A nanobody against L-rhamnose mutarotase, edited step by step

The target is L-rhamnose mutarotase from an Acidobacteriota bacterium, an enzyme that interconverts the two ring forms of the sugar L-rhamnose. The site considered here sets a mixed chemical problem. Greasy and aromatic side chains lie close to lysines and arginines, acidic residues sit a short way off, and a loop near the end of the chain offers much of its own backbone for hydrogen bonding. A binder has to bury hydrophobic surface here while giving each charge a suitable partner. Every structure and every outcome below is computed by a prediction model, not measured, and real binding may differ.

Target sequence: MSKTYNIKRFGNVIELKADKLEEYKALHSDSHPGVRHLLTKHNIKNYSIFLHQFDDGKYFLFSYFEYVGLDFDRDMEQLKTDPENQRWWELTDPCQIPLKNRQPDEQWSQMEEVYHND
Starting nanobody sequence: QVQLQESGGGLVQAGGSLRLSCAASGSISKFSESGWYRQAPGKQRELVAAIFRNGVRDYANSVKGRFTISRDNAANTVYLQMNSLKPEDTAVYYCNVREAFLPFGADAYWGQGTQVTVSS

Residues are numbered sequentially along each chain, not by an antibody scheme. In the starting design, binder E33 in CDR1 forms a salt bridge with target R102. In CDR2, binder R53 pairs with target D93, and binder D58 pairs with target K100 and R102. The long CDR3 supplies the greasy part: binder F101, L102, P103 and F104 reach target residues such as F65, M76, K80, W88 and W89. Binder R98, at the base of that loop, hydrogen-bonds to target backbone at Q103, P104 and E106, but its positive charge also lies close to target R102. This design is the first incumbent.

The first variant is E33F/R98T/P103L, and it scores far below the incumbent. The model no longer settles on a trustworthy placement, so the new side chains have no contacts worth reading. What is put at risk is clearer. E33 held target R102 by a salt bridge, R98 reached the backbone of the 103–106 loop, and P103 sat against target I44, Y47 and F65. Phenylalanine has no charge to offer R102, which may be part of the trouble, but three edits arrive together and none can be blamed alone. The starting design stays.

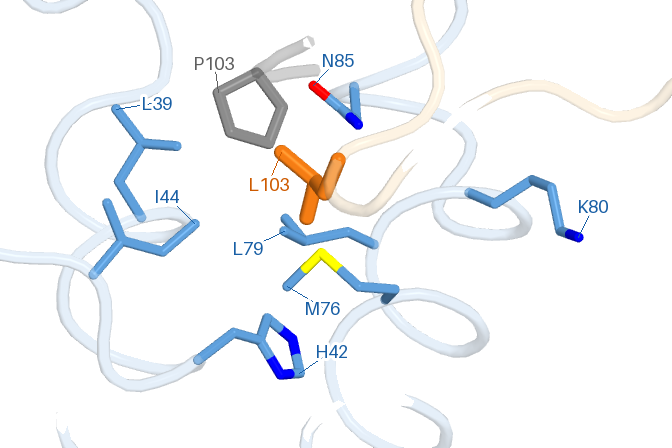
Close-up of P103L laid onto the earlier design's pose, with the old side chain gray, the new one orange and the target's residues, including L39, I44 and M76, in blue. In every panel, a dashed line is a polar contact in that particular model; only those that persist from model to model count as bonds in the text.

Next comes R53P/V56L/L102Q, also disfavored by the calculation by a large margin. Again no reliable pose emerges. Binder R53 had paired with target D93, V56 had rested on target I97, and L102 had been buried among target V35, N85, W88 and W89. V56L swaps one greasy side chain for another, whereas R53P removes a charge and L102Q brings a polar amide to an aromatic patch. Either of those two could plausibly hurt, though the variant cannot separate them. The incumbent is unchanged.

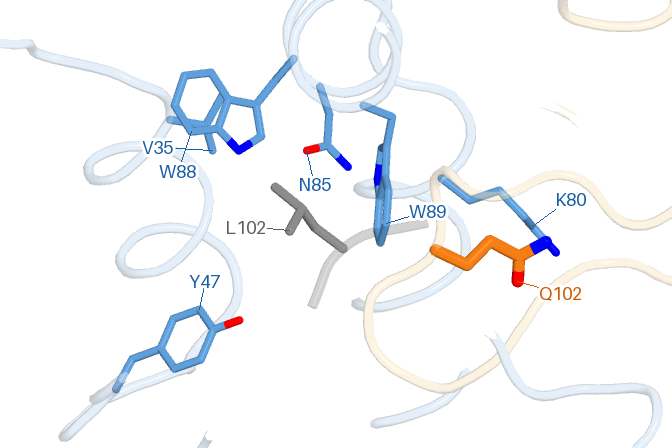
Close-up of L102Q laid onto the earlier design's pose, with target residues including V35, W88 and W89.

F52L/R98L/L102G scores above the incumbent, and all three edits are carried forward. In CDR2, L52 gives up the old contact with target R102 but keeps P98 and adds I97. In CDR3, L98 loses the arginine's hydrogen bonds to the target backbone and lies instead against target D105 and Q107, while G102 leaves the tryptophans and only grazes W89, Q107 and W108. Nearby, binder P103 trades target I44 for N12 and W108, and binder Y37 now meets target P104. Removing the positive charge of R98 from the neighborhood of target R102 probably relieves some repulsion, but the gain belongs to the three edits jointly.

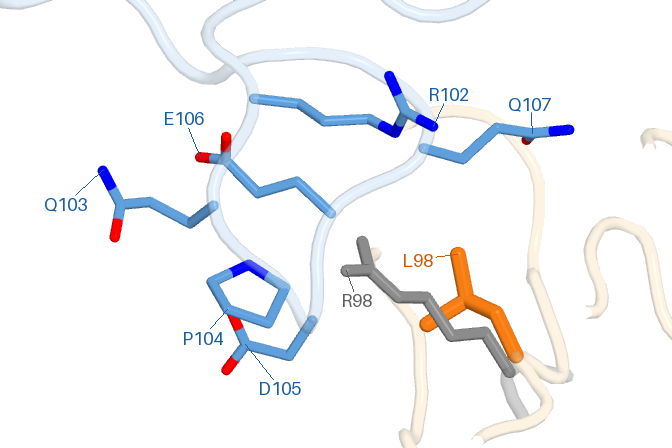
Close-up of R98L, with target residues including R102, P104, D105 and Q107.

On this new incumbent, D58R is a single edit in CDR2, and with it predicted affinity falls. The aspartate had formed salt bridges with target K100 and R102. The arginine keeps neither and makes a hydrogen bond to the backbone of target P98 instead. The neighboring binder residue Y59 also loses its backbone hydrogen bond to K100. A positive side chain placed beside a lysine and an arginine likely meets repulsion where the aspartate met attraction. New contacts from binder A106 to target D105 and E106 do not make up the difference, and D58 is kept.

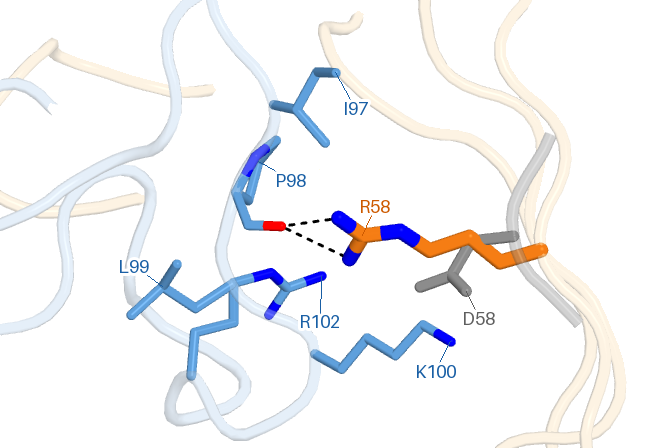
Close-up of D58R, with target residues including P98, K100 and R102.

The next variant gathers its edits in CDR3: L98E/F101Y/G102P. It scores far below the incumbent, without a pose that can be relied on. Before the change, binder L98 touched target D105 and Q107, F101 lay on target K80 and W89, and G102 made only light contact with W89, Q107 and W108. An acidic side chain at 98 would start out near the acidic D105, so charge repulsion is one possible cause. The proline at 102 is a second suspect, and the combination does not tell them apart. Nothing is carried forward.

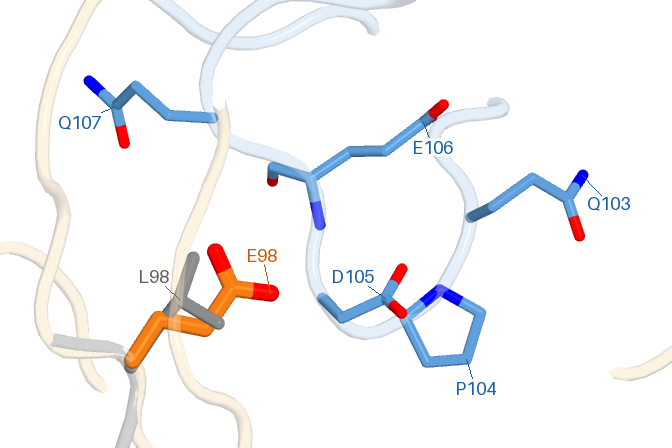
Close-up of L98E, with target residues including P104, D105, E106 and Q107.

E33H/L52W/F101M touches CDR1, CDR2 and CDR3 at once, and it too is strongly disfavored by the calculation. The predicted placement is lost. The incumbent had used E33 for its salt bridge with target R102, L52 for packing on target I97 and P98, and F101 for packing on target K80 and W89. Histidine cannot supply the negative charge that R102 had been paired with, which is a reasonable partial explanation. The larger tryptophan and the non-aromatic methionine may matter as well, so the blame stays shared and the incumbent stands.

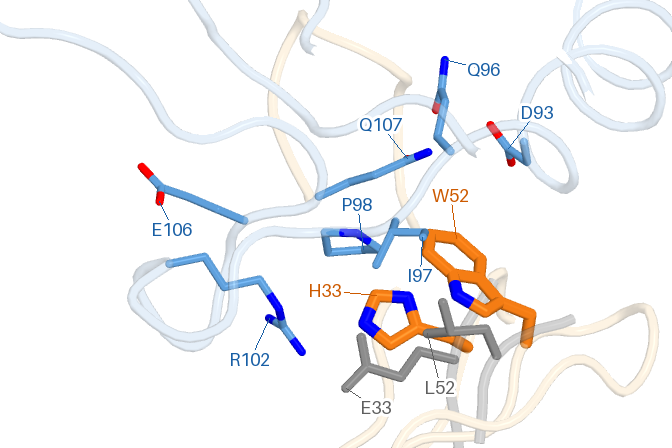
Close-up of L52W and E33H, with target residues including I97, P98 and R102.

Position 58 returns with D58Q, and this time predicted affinity rises. The edit is carried forward. Glutamine gives up both salt bridges, yet it stays engaged with the same patch: it hydrogen-bonds to target R102 and to the backbone of target P98, and it packs on target K100. Around it, binder V56 regains target I97, N61 hydrogen-bonds to K100, and the backbone of G102 hydrogen-bonds to Q107. Binder L98, in exchange, lets go of D105 and Q107. A neutral, polar side chain may suit this mixed surface because it can hydrogen-bond without bringing a positive charge, as arginine did. Why it should also beat aspartate is less obvious from the contacts at 58 alone.

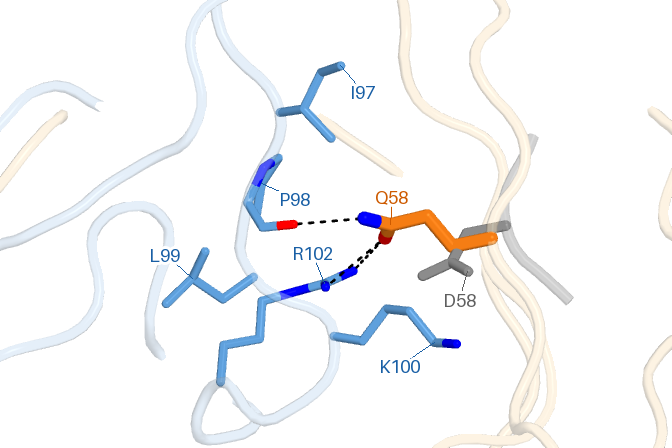
Close-up of D58Q, with target residues including P98, K100 and R102.

F101Y, now tried by itself in CDR3, scores level with the incumbent. The tyrosine packs on target K80 and W89 just as the phenylalanine did, and the small shifts elsewhere, a contact gained from binder A106 to target E106 and one lost from V56 to I97, leave no clear mark. Both side chains are aromatic, which is probably what this spot uses. The result also suggests that F101Y was not the main fault in the earlier combination with L98E and G102P, although the incumbent has changed since then. F101 is retained.

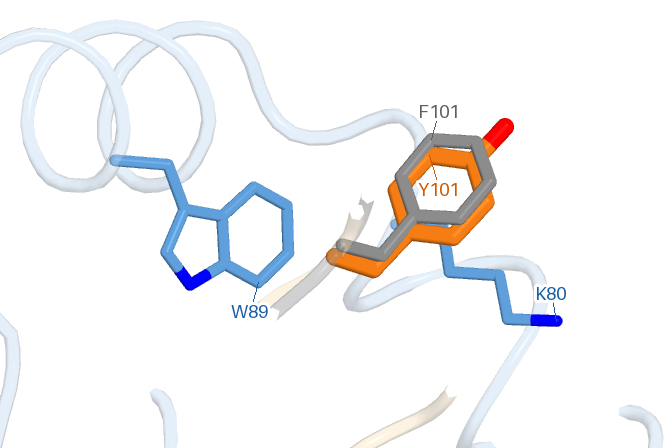
Close-up of F101Y, with target residues K80 and W89.

With A106I, late in CDR3, the variant scores far below the incumbent. In the incumbent, binder A106 rests on target D105 and the two residues share a hydrogen bond between their backbones. Isoleucine still touches D105, but that hydrogen bond disappears, and so does the one from the backbone of binder G102 to target Q107. New contacts appear, among them a salt bridge between binder D107 and target K80, yet they do not rescue the prediction. The bulkier side chain probably keeps the loop from lying as close to D105. Alanine remains.

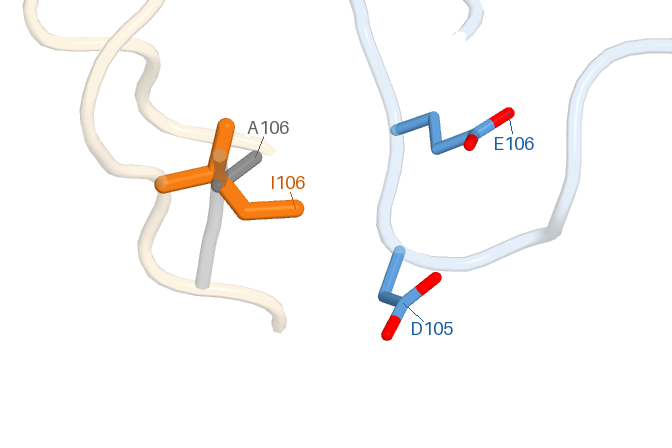
Close-up of A106I, with target residues D105 and E106.

A106N puts a polar side chain at the same position, and predicted affinity is lower. The drop is plain but less severe than with isoleucine. Asparagine's side chain hydrogen-bonds to the backbone of target D105, replacing the backbone pairing that alanine allowed. The G102 backbone bond to target Q107 is lost here too, even though binder L98 recovers its contacts with D105 and Q107. Both replacements at 106 are larger than alanine and both lose the backbone pairing, so size is a likely common cause. The incumbent keeps A106.

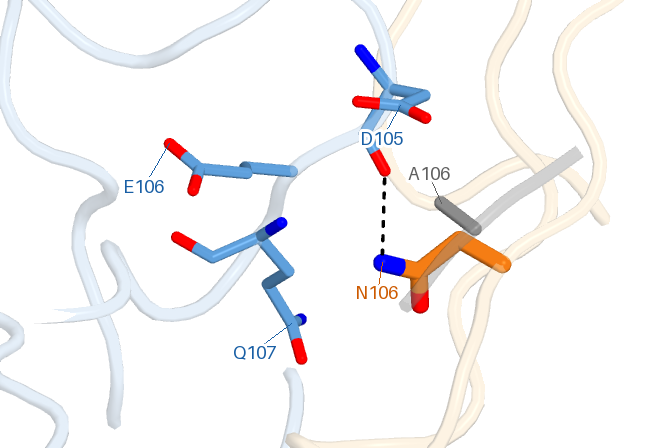
Close-up of A106N, with target residues D105, E106 and Q107.

P103Y, near the tip of CDR3, is disfavored by the calculation. Binder P103 had nestled against target N12, F65 and W108. Tyrosine keeps W108, adds Y47, and hydrogen-bonds to target H28 and W88, but it gives up N12 and F65, and its neighbor F104 loses target W89. More polar contacts therefore come with a poorer score. A likely reason is that the larger side chain disturbs greasy packing that the compact proline leaves intact. P103 stays.

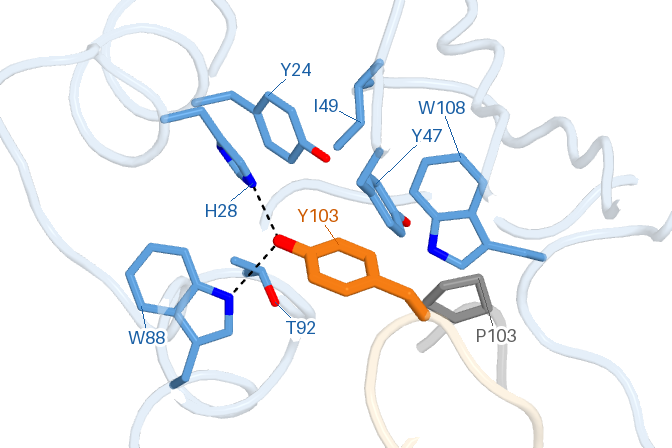
Close-up of P103Y, with target residues including H28, Y47, W88 and W108.

G102L restores the leucine that the starting design carried at this position, and the variant scores below the incumbent. The leucine packs on target W88 and W89, as might be hoped of a greasy side chain beside two tryptophans. The cost shows up around it: the backbone hydrogen bond from 102 to target Q107 goes, binder P103 loses N12 and W108, and V56 loses I97. The added bulk probably shifts the loop away from these contacts. The result fits the idea that glycine contributed to the earlier gain with F52L and R98L, without showing how much. Glycine is kept.

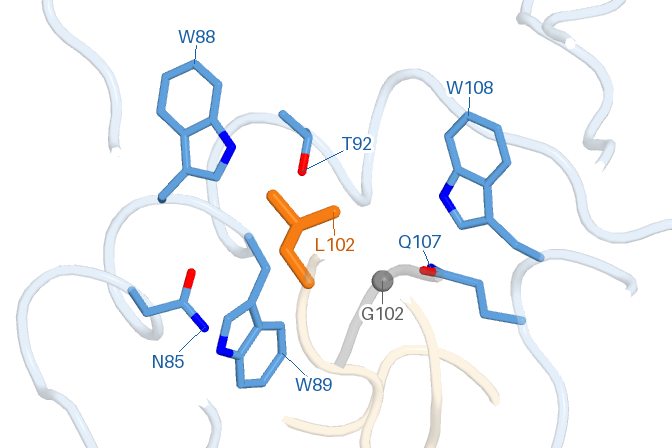
Close-up of G102L, with target residues including W88, W89, Q107 and W108.

In CDR1, S32T leaves the score about where it was. Binder S32 makes only slight contact with target D93 and Q107. Threonine, which keeps the hydroxyl and adds a methyl group, hydrogen-bonds to D93 and packs on it. That looks like an improvement on paper, but no benefit registers. One possible reason is that D93 already has a charged partner in binder R53. The incumbent retains serine.

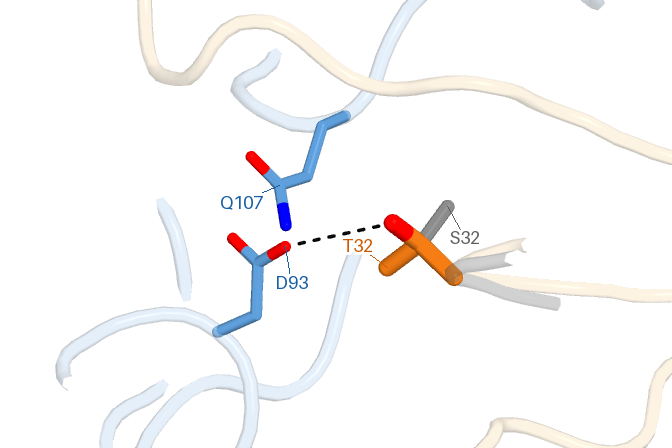
Close-up of S32T, with target residues D93 and Q107.

S32G removes the side chain at that position altogether, and predicted affinity falls. Glycine has no lasting contact with the target, while binder D107 picks up a salt bridge with target K80. Since serine's own contacts were so slight, their loss hardly accounts for the drop, and the cause remains open. Serine stays in place.

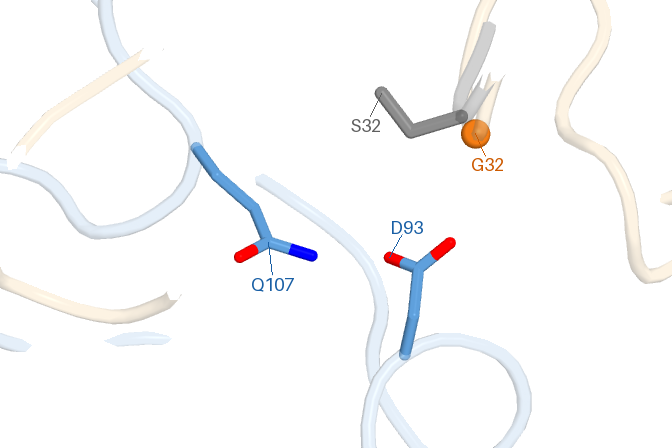
Close-up of S32G, with target residues D93 and Q107.

A108T, at the far end of CDR3, scores much the same as the incumbent. Binder A108 only brushes target P104. Threonine's side chain adds a hydrogen bond to the backbone of P104, and binder A106 gains a contact with target E106, but neither moves the result. The extra hydrogen bond may be too exposed to count for much. Alanine is kept.

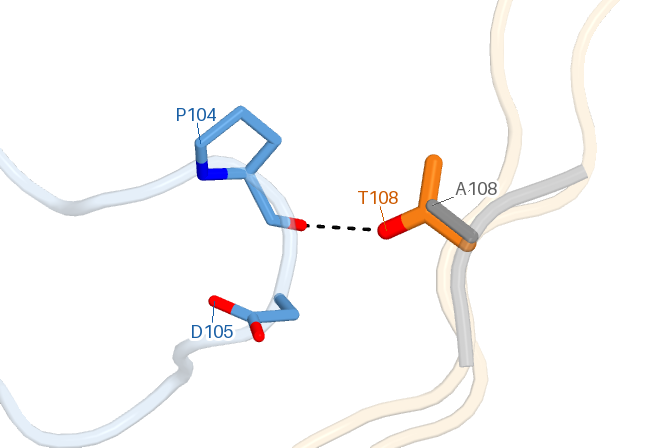
Close-up of A108T, with target residues P104 and D105.

A100G, at the start of the CDR3 tip, is likewise neither favored nor disfavored. Alanine packs on target Q107, and glycine leaves only a light touch on Q107 and W89. In partial exchange, the backbone of binder F101 hydrogen-bonds to Q107, and A106 reaches E106. The methyl group that is lost is small, so a small effect is unsurprising. A100 remains.

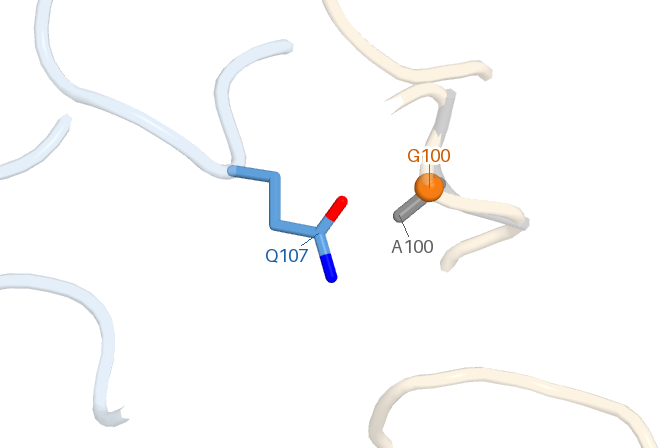
Close-up of A100G, with target residue Q107.

E33V tests the CDR1 glutamate alone, and the variant scores far below the incumbent. The confident pose vanishes with this one edit. Valine is uncharged and greasy, so it cannot form the salt bridge that E33 makes with target R102, and leaving that arginine without its partner is the likely reason. The earlier losses with phenylalanine and histidine at 33 came in combinations, but they point the same way. The glutamate is kept.

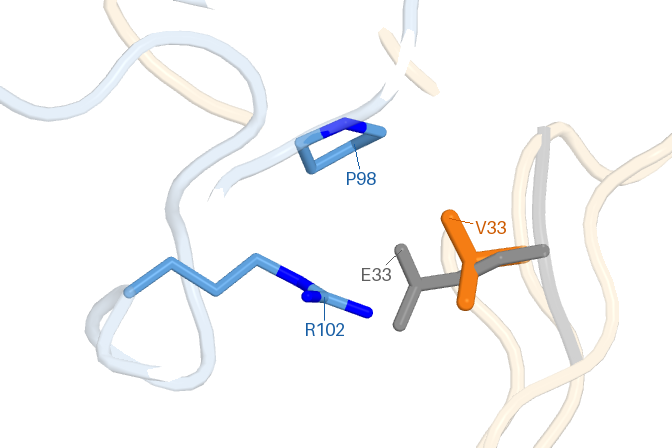
Close-up of E33V laid onto the earlier design's pose, with target residues P98 and R102.

The best design overall is therefore the incumbent reached with D58Q. It carries four changes from the start, F52L, R98L, L102G and D58Q, and it scores far above the starting design, with a confidently predicted interface.

Best design sequence: QVQLQESGGGLVQAGGSLRLSCAASGSISKFSESGWYRQAPGKQRELVAAILRNGVRQYANSVKGRFTISRDNAANTVYLQMNSLKPEDTAVYYCNVLEAFGPFGADAYWGQGTQVTVSS

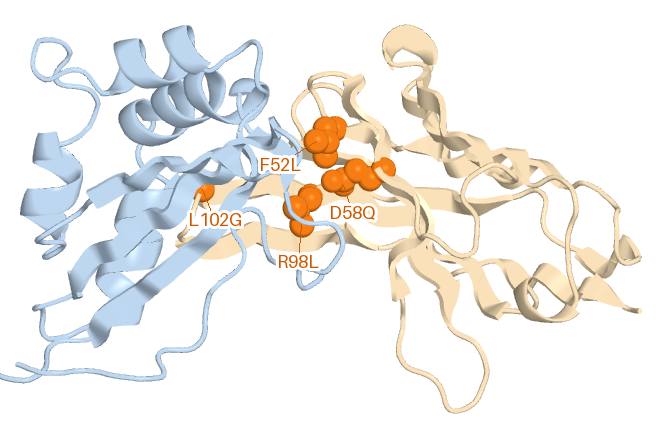
The whole final complex, with the target pale blue, the binder pale orange and the side chains that differ from the start shown as orange spheres.

Taken together, the predictions favor a binder that meets this target with a few well-placed charges and a compact, greasy CDR3. Position 33 needs an acid facing target R102: valine alone costs a great deal, and no replacement tried there does well. Binder R53 faces target D93 in a similar way, but its only replacement came in a group, so its importance is likely, not shown. At 58, beside K100 and R102, a neutral polar glutamine is preferred to aspartate, and a positive arginine is worse than either.

In CDR3, position 101 needs an aromatic ring against K80 and W89, and phenylalanine and tyrosine serve equally well. Position 102 is best left as glycine, whose backbone can reach Q107, since leucine scores lower despite touching the tryptophans. Proline suits 103 better than tyrosine, and position 106 wants something as small as alanine beside D105. Binder F104, never varied, fills the greasy pocket around F65, M76 and W89 and is sensibly left alone. Positions 100 and 108 tolerate small changes, as does 32 when threonine replaces serine, though glycine at 32 costs something.

Leucine at 52 and 98 arrived as part of a successful group, so the separate value of each is unsettled; at 98, the final pose shows no notable contact at all. The things to avoid are losing the acid at 33, putting positive charge near K100 and R102, and adding bulk where CDR3 runs close to the target at 102 and 106. A new contact is not a gain in itself: several variants here add contacts and still score lower, apparently because neighboring ones are lost.